The starting design is a 123-residue nanobody (VHH) set against a mostly helical face of the E9imm peptide from Micromonosporaceae. All structures and changes in binding described here are computed from modelled interfaces, not measured.

Target sequence: MAAELTRDEAIALVERIMSVDYADDGELGGWLDQLERDLACPGGYVSNLIYWSDPELTAAEVVDRALAYQPIQMRSTPWT

Starting nanobody: QVQLVESGGALVQPGGSLRLSCAASGFSFKNYEMRWYRQAPGKEREWVAGIVGKDIIISYEDSVKGRFTISRDDARNTVYLQMNSLKPEDTAVYYCAARPLRRDGGPSSDYYWGQGTQVTVSS

Backbone model:
Amino acid sequence: MAAELTRDEAIALVERIMSVDYADDGELGGWLDQLERDLACPGGYVSNLIYWSDPELTAAEVVDRALAYQPIQMRSTPWT
Amino acid sequence: QVQLVESGGALVQPGGSLRLSCAASGFSFKNYEMRWYRQAPGKEREWVAGIVGKDIIISYEDSVKGRFTISRDDARNTVYLQMNSLKPEDTAVYYCAARPLRRDGGPSSDYYWGQGTQVTVSS
Repeated sequence: MAAELTRDEAIALVERIMSVDYADDGELGGWLDQLERDLACPGGYVSNLIYWSDPELTAAEVVDRALAYQPIQMRSTPWT
Repeated sequence: QVQLVESGGALVQPGGSLRLSCAASGFSFKNYEMRWYRQAPGKEREWVAGIVGKDIIISYEDSVKGRFTISRDDARNTVYLQMNSLKPEDTAVYYCAARPLRRDGGPSSDYYWGQGTQVTVSS
């Protein structure tokens, strides 16, 4: 169990979700929570990409869109 | 044999409420995305709401958010759509749909559809 998912690990986890490779709703929810935490997304963002996108996204597309989420820019600074 | 049967459609005044039911047979909907769609006269069928899992993954089309609630009852293998604060714009045939959760190496577009139930919102 890694402390934080890499991009490739996140893609693999989304692929497991899409393959229904989880035991129950609790495990699914835990994996979605981990993805949201590690990809810095709000609650529900990753699941919306997985389940409600039309057309369907690949696992890589899901992760890359999640990584592009930036509601408030936390770039290297406008701060002086 | 997969079957979806909608019920509960009716004529109701603006501001009223209705509860639609979708009884599923021939499969356990735990393994399916369950969705509601609607089609107004002269318009394309549009997505309204979806549910995956008992209550952990739920989403709504923006125009119904806060007014409609999707839910499911695993013991009855039934999905519900509670519709409150109904508007004339909600007039449509409402369809229940199911798609397998499992994506076998690629996108799946195998939807199962019910026959629909008519909802009419009119004074």

Numbering is sequential along each chain rather than by an antibody scheme. Binder Arg35 in CDR1 and Val52, Ile57 and Ser59 in CDR2 gather around target Trp52, while binder Ile56 rests against target Asp25 and Leu28. In CDR3, Arg99 forms a salt bridge with target Glu56, and Arg102 and Arg103 hydrogen-bond to the target backbone.

## Step 1

The pair E33D and L101V is predicted to be deleterious, so the starting design remains the baseline. Binder Glu33 grazes target Tyr51 and Trp52, and binder Leu101 leans on that tyrosine. The variant has no reliable pose, but valine may be too short to reach the ring.

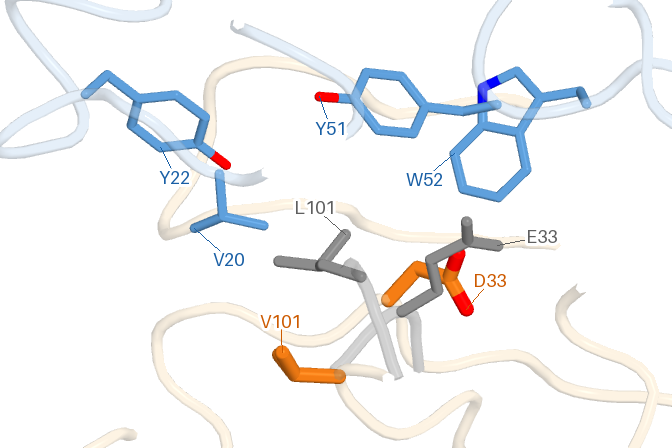
L101V and E33D, laid onto the earlier pose, with old side chains gray, new ones orange and target Val20, Tyr22, Tyr51 and Trp52 blue. Throughout, dashed lines are the polar contacts of just the one model drawn; the text counts only contacts that most of the models share.

## Step 2

Together, I56V and R99K are predicted to be neutral and are not kept. Binder Val56 retains target Asp25 but loses Leu28, while binder Lys99 preserves the salt bridge to target Glu56 without arginine's packing. Conserving the charge may explain the tolerance.

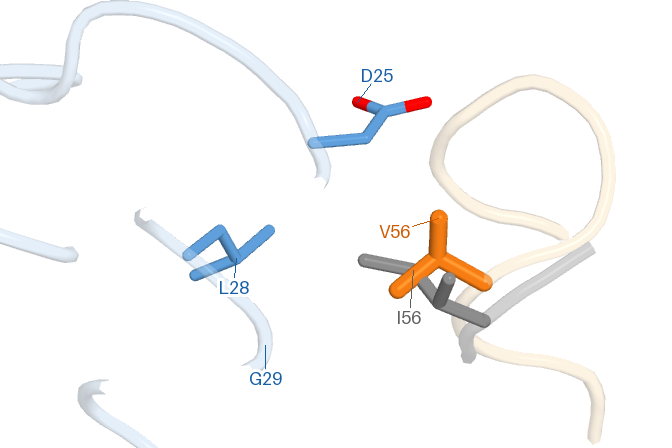
I56V beside target Asp25, Leu28 and Gly29.

## Step 3

I51V with V52R is predicted to be strongly deleterious. Binder Ile51 is marginal to the interface, whereas Val52 sits against target Tyr51 and Trp52. The variant cannot be placed with confidence; a long, charged arginine plausibly fits poorly against these rings.

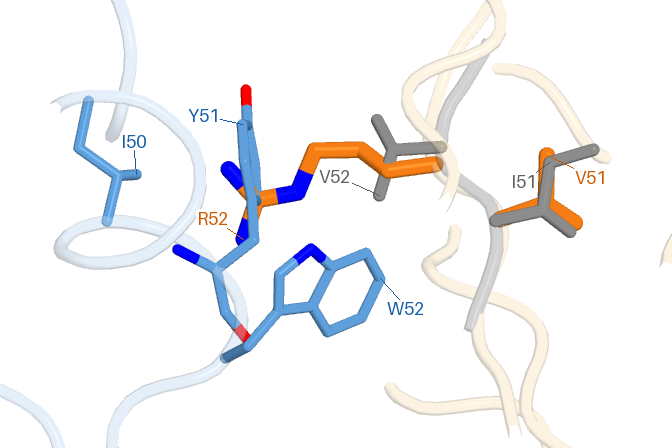
V52R and I51V, laid onto the earlier pose, near target Ile50, Tyr51 and Trp52.

## Step 4

The swaps I58L and R102T are predicted to be strongly deleterious. Binder Ile58 has no lasting target contact, but Arg102 lies against target Ser19 and hydrogen-bonds to its backbone. Threonine may lack the necessary reach, although no dependable pose confirms this.

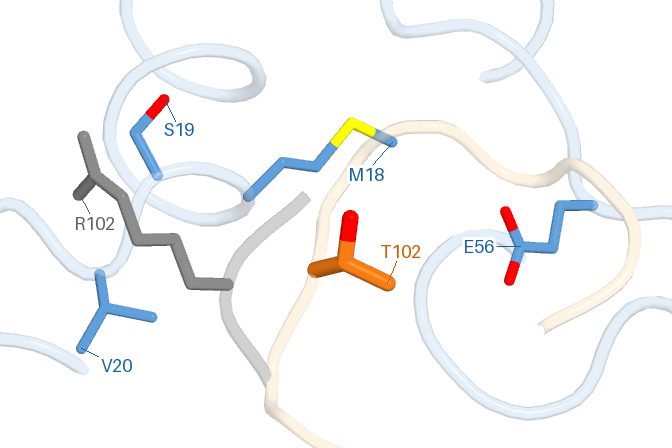
R102T, laid onto the earlier pose, near target Met18, Ser19, Val20 and Glu56.

## Step 5

Combining I51V with I57H is predicted to be deleterious. Binder Ile51 only brushes target Trp52, while binder Ile57 contacts target Leu28, Leu32, Ser47, Tyr51 and Trp52. The new pose is uncertain, but a polar imidazole seems ill suited to this largely hydrophobic patch.

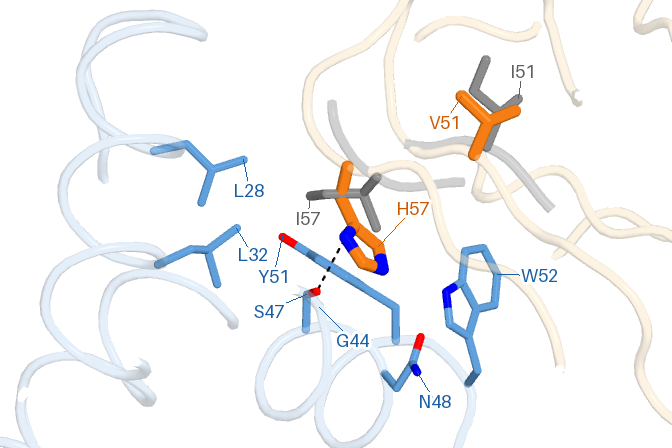
I57H and I51V with target Leu28, Leu32, Ser47, Tyr51 and Trp52.

## Step 6

E33N and K54E are predicted to be neutral, and the baseline stands. Binder Asn33 turns a glancing contact into packing against target Trp52 and a hydrogen bond to the target Tyr51 backbone, with no net gain. Binder position 54 still bonds to target Asp25 through its main chain, which may be why charge reversal is tolerated.

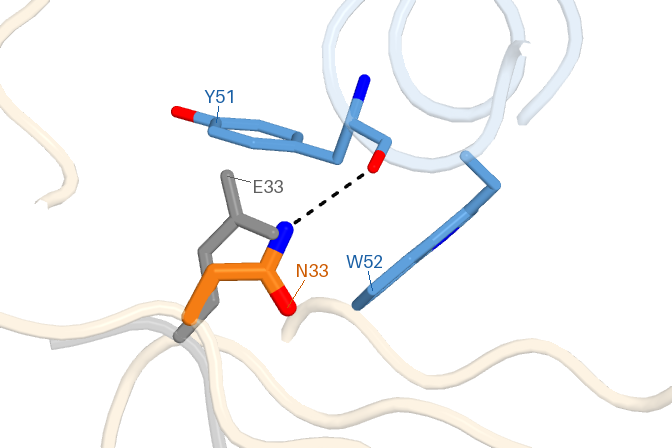
E33N beside target Tyr51 and Trp52.

## Step 7

The prediction for G50Y with R103H is strongly deleterious. Binder Gly50 lies just within reach of target Trp52, and binder Arg103 engages target Met18, Ile50 and Glu56. No trustworthy pose emerges; tyrosine could crowd the tryptophan, and histidine may not span arginine's contacts.

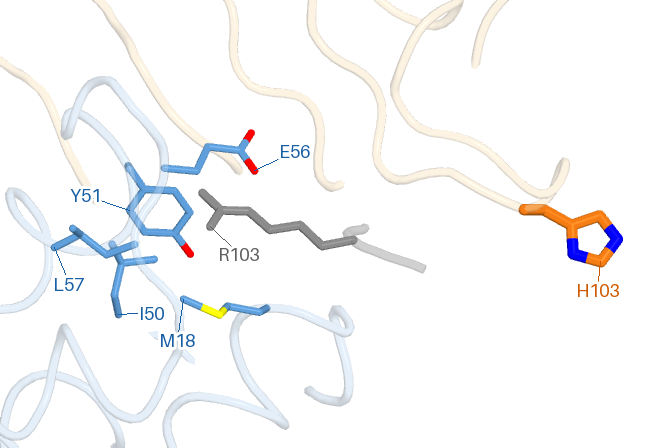
R103H, laid onto the earlier pose, near target Met18, Ile50 and Glu56.

## Step 8

E33D with S108R is predicted to be beneficial, and both swaps enter the baseline. Binder Asp33 keeps a faint contact with target Trp52 but not Tyr51. Binder Arg108 packs against target Glu56, which serine hardly reached, so added length and positive charge near this carboxylate are a plausible source of the gain.

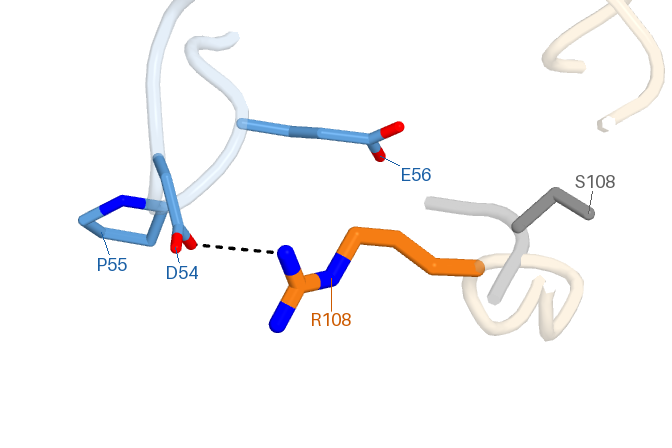
S108R beside target Asp54, Pro55 and Glu56.

## Step 9

D33Y and R103F are predicted to be deleterious. Binder Tyr33 gains packing against target Tyr51 and Trp52, while binder Leu101 loses that tyrosine. Binder Phe103 keeps the main-chain bond to target Met18 but forfeits the hydrogen bond to Ile50 and the baseline's salt bridge to Glu56. Extra aromatic contact apparently does not repay these losses.

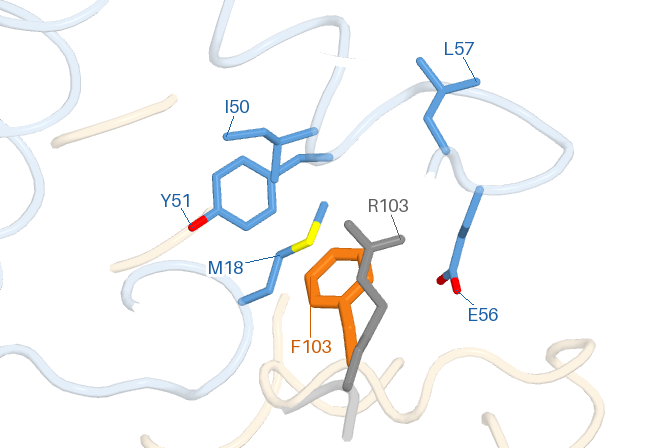
R103F among target Met18, Ile50, Tyr51 and Glu56.

## Step 10

Pairing R35M with R103F is predicted to be strongly deleterious, and the pose is unresolved. Methionine cannot reproduce the hydrogen bond from binder Arg35 to the target Tyr51 backbone. Step 9 shares R103F but costs less, which suggests that Arg35 matters in its own right.

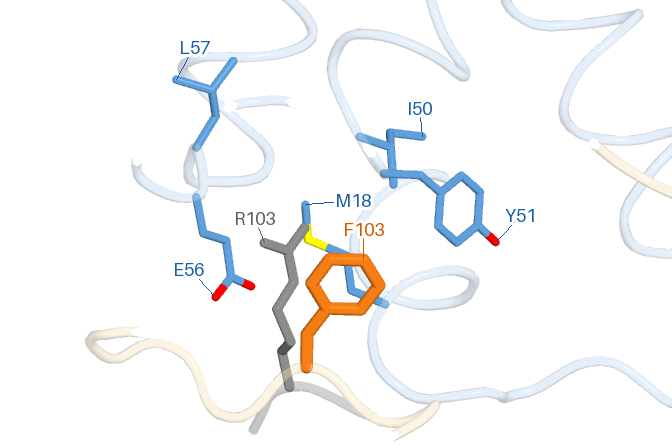
R103F near target Met18, Ile50, Glu56 and Leu57.

## Step 11

I56F with R103L is predicted to be deleterious. Binder Phe56 covers target Asp25, Leu28 and Gly29, as isoleucine does in the baseline. Binder Leu103, the likelier cause, gives up arginine's polar bonds and merely skims target Met18 and Ser19. The backbone bond from binder Lys54 to target Asp25 also disappears.

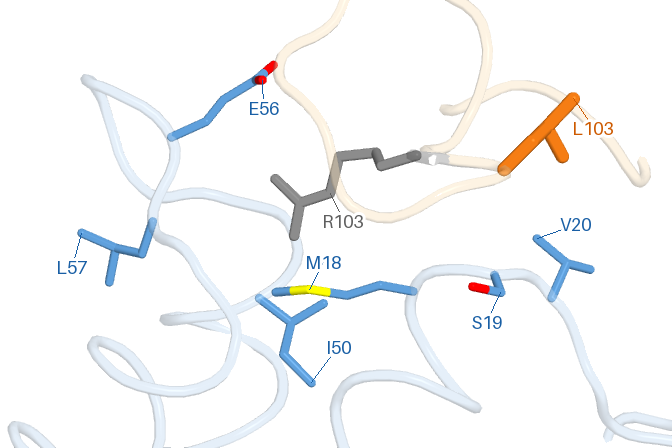
R103L near target Met18, Ser19, Ile50 and Glu56.

## Step 12

I57G and Y111L are predicted to be beneficial and are carried forward. Binder Gly57 trades isoleucine's broad packing for a backbone hydrogen bond to target Trp52. Binder Asp33 and framework Trp47 now also press against that tryptophan, and binder Ser59 bonds to target Asn48. Removing bulk may let the nanobody settle closer; binder position 111 makes no persistent contact before or after.

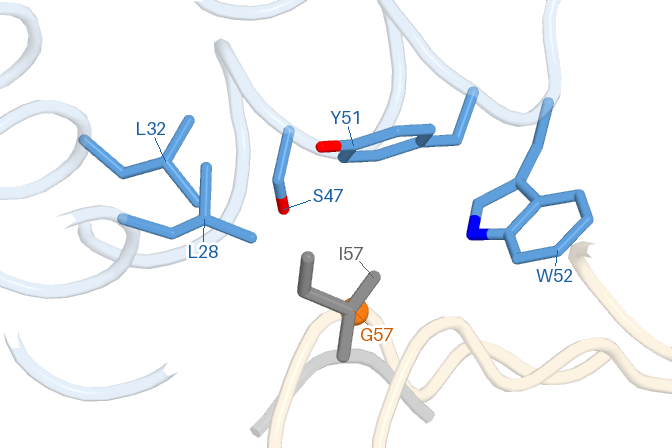
I57G with target Leu28, Leu32, Ser47, Tyr51 and Trp52.

## Step 13

The swaps G105P and P107G are predicted to be beneficial and join the baseline. Neither position contacts the target steadily beforehand, and afterwards binder Gly107 only grazes target Glu56. Binder Ser109 gains a hydrogen bond to that glutamate, while binder Leu101 leaves target Tyr51. Moving the proline probably acts by reshaping CDR3.

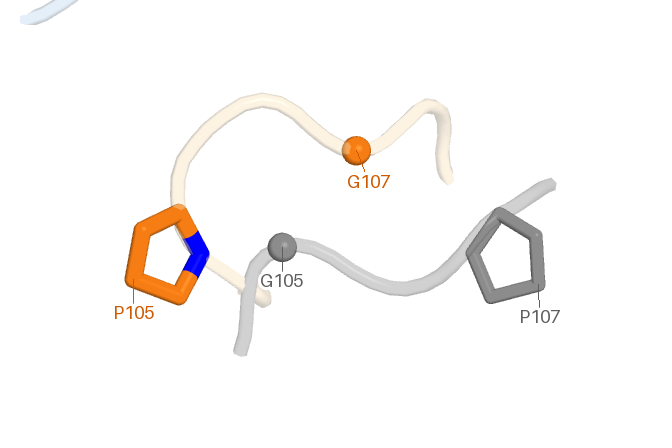
P107G and G105P, with the old binder laid onto the new pose and no target residue near enough to draw.

## Step 14

I51F with G57W is predicted to be strongly deleterious. Both binder positions adjoin target Trp52, Ile51 loosely and Gly57 through its backbone bond. Two large rings may prevent this close approach, though the variant has no reliable placement.

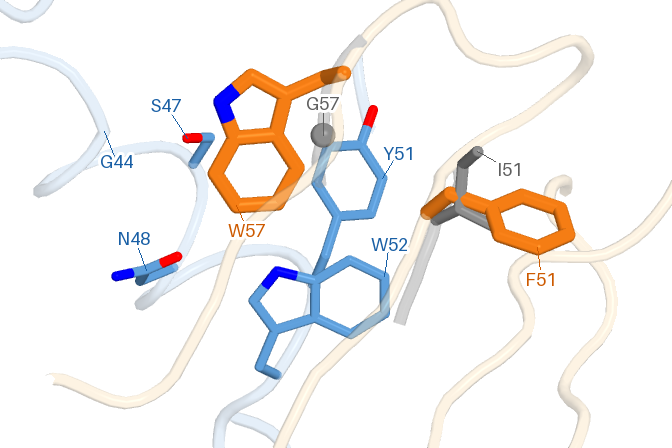
G57W and I51F near target Ser47, Asn48, Tyr51 and Trp52.

## Step 15

Together, M34Q and R103Y are predicted to be strongly deleterious. Binder Tyr103 keeps the bonds to target Met18 and Ile50 but loses the Glu56 salt bridge. Binder position 34 remains peripheral, yet it usually faces the nanobody core, where glutamine could disturb packing. Despite some new contacts elsewhere, binder Arg35 and Arg99 both lose hydrogen bonds to the target Tyr51 backbone.

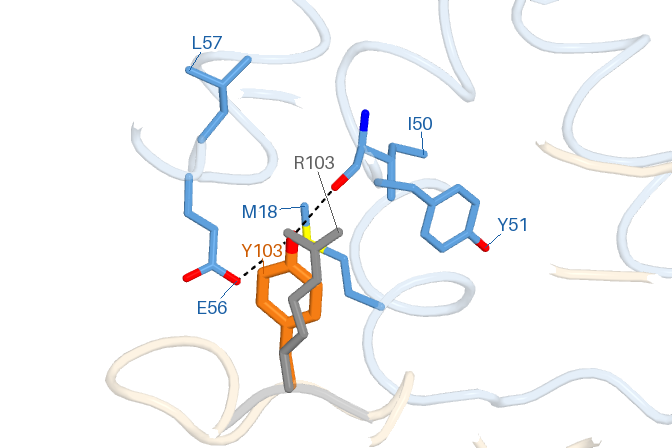
R103Y among target Met18, Ile50, Tyr51 and Glu56.

## Step 16

G53H with S59N is predicted to be deleterious. Binder His53 adds a hydrogen bond to target Tyr22 and firmer contact with Asp25. However, binder Asn59 lies against target Asn48 without serine's hydrogen bond or its contact with target Trp52, and binder Ile56 loses target Leu32. These losses seem to outweigh the additions.

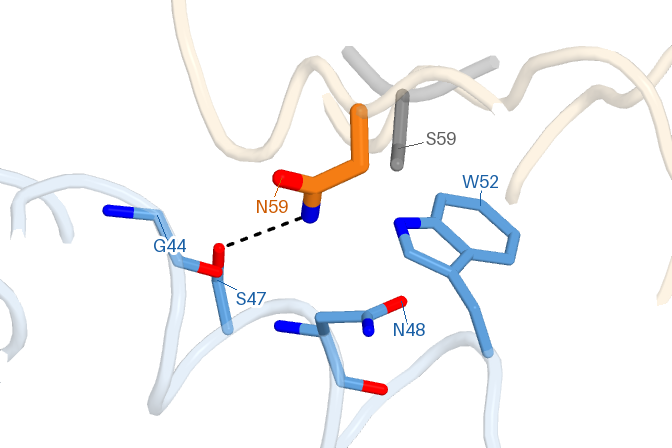
S59N beside target Gly44, Ser47, Asn48 and Trp52.

## Step 17

For G57F and R102S, the predicted effect is strongly deleterious. Binder Phe57 loses the backbone bond to target Trp52 and scarcely meets Ser47, while binder Ser102 has only faint contacts around target Ser19. Binder Ile56 also parts from target Leu32, consistent with bulk displacing CDR2.

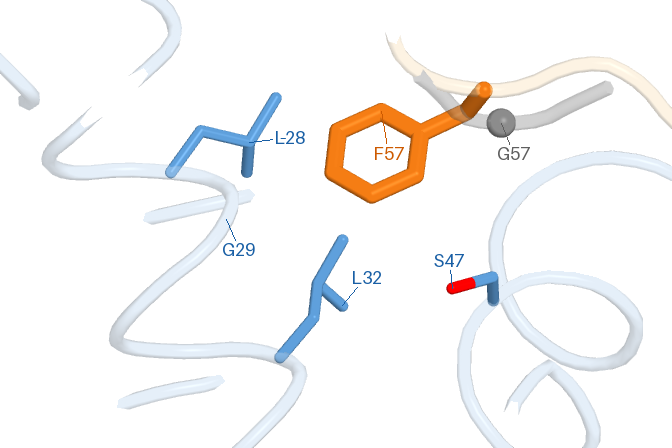
G57F near target Leu28, Gly29, Leu32 and Ser47.

## Step 18

G53V and G57H are predicted to be strongly deleterious. Binder Val53 and His57 gain packing against target Asp25 and Leu32, respectively. The backbone bond to target Trp52 is lost, however, and binder Ile56 leaves both target leucines, suggesting that the added side chains unseat the loop.

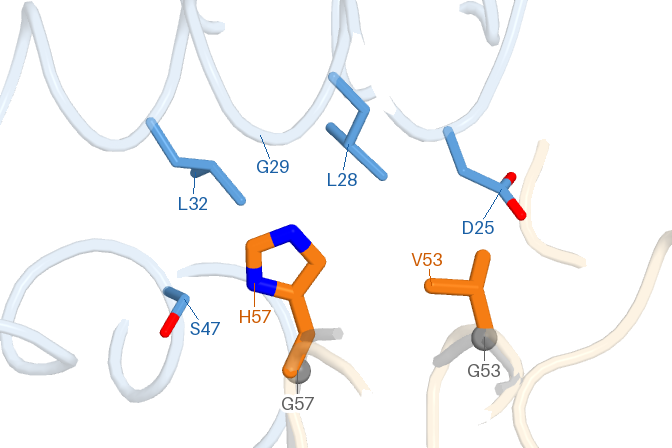
G57H and G53V with target Asp25, Leu28, Leu32 and Ser47.

## Step 19

I56S with R102L is predicted to be strongly deleterious. Binder Ser56 and the Asp55 backbone gain hydrogen bonds to target Asp25, but isoleucine's contact with target Leu28 and Leu32 is gone. Binder Leu102 still meets target Ser19 and adds Val20. Lost hydrophobic cover, lost positive charge near an acidic target, or both may be responsible.

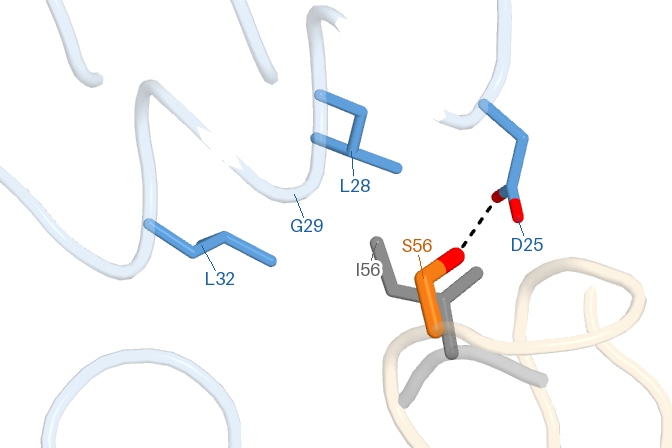
I56S beside target Asp25, Leu28, Gly29 and Leu32.

## Final design

The best design is the baseline from step 13, carrying E33D, I57G, G105P, P107G, S108R and Y111L. Its interface is modelled with confidence, and its predicted binding is far better than that of the starting design.

Final nanobody: QVQLVESGGALVQPGGSLRLSCAASGFSFKNYDMRWYRQAPGKEREWVAGIVGKDIGISYEDSVKGRFTISRDDARNTVYLQMNSLKPEDTAVYYCAARPLRRDPGGRSDLYWGQGTQVTVSS

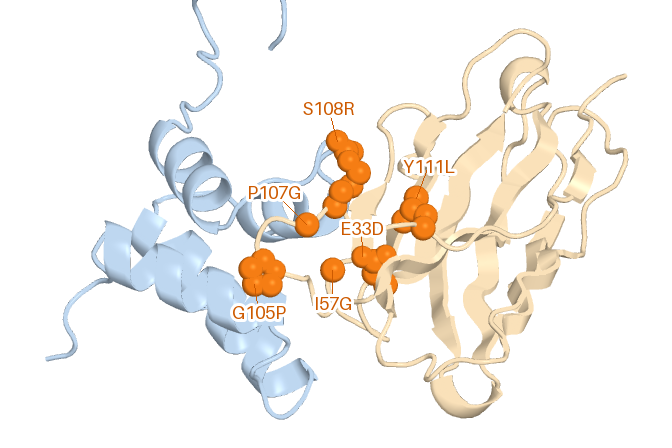
The final complex, with the target pale blue, the binder pale orange and side chains that differ from the start as orange spheres.

Because every step pairs two swaps, preferences at single positions remain inferences. The predictions favor enclosing target Trp52 with binder Asp33, Arg35, Trp47, Val52 and Ser59, with glycine at 57 allowing a backbone hydrogen bond. They also favor a hydrophobic side chain at binder position 56, facing target Leu28 and Leu32, and a small hydroxyl-bearing one at 59 to bond with target Asn48.

Elsewhere, the predictions favor long, positive side chains: binder Arg35, Arg99 and Arg103 bond to the backbone of target Ile50 or Tyr51, the latter two arginines also pair with target Glu56, and binder Arg102 covers target Ser19. Binder Ser109 supplies a further hydrogen bond to the glutamate. Every variant replacing binder Arg35, Arg102 or Arg103 fares worse, as does every variant enlarging Gly50, Val52, Gly53 or Gly57. The predictions therefore favor keeping CDR2 compact and avoiding trades of arginine's charge and hydrogen bonds for extra packing.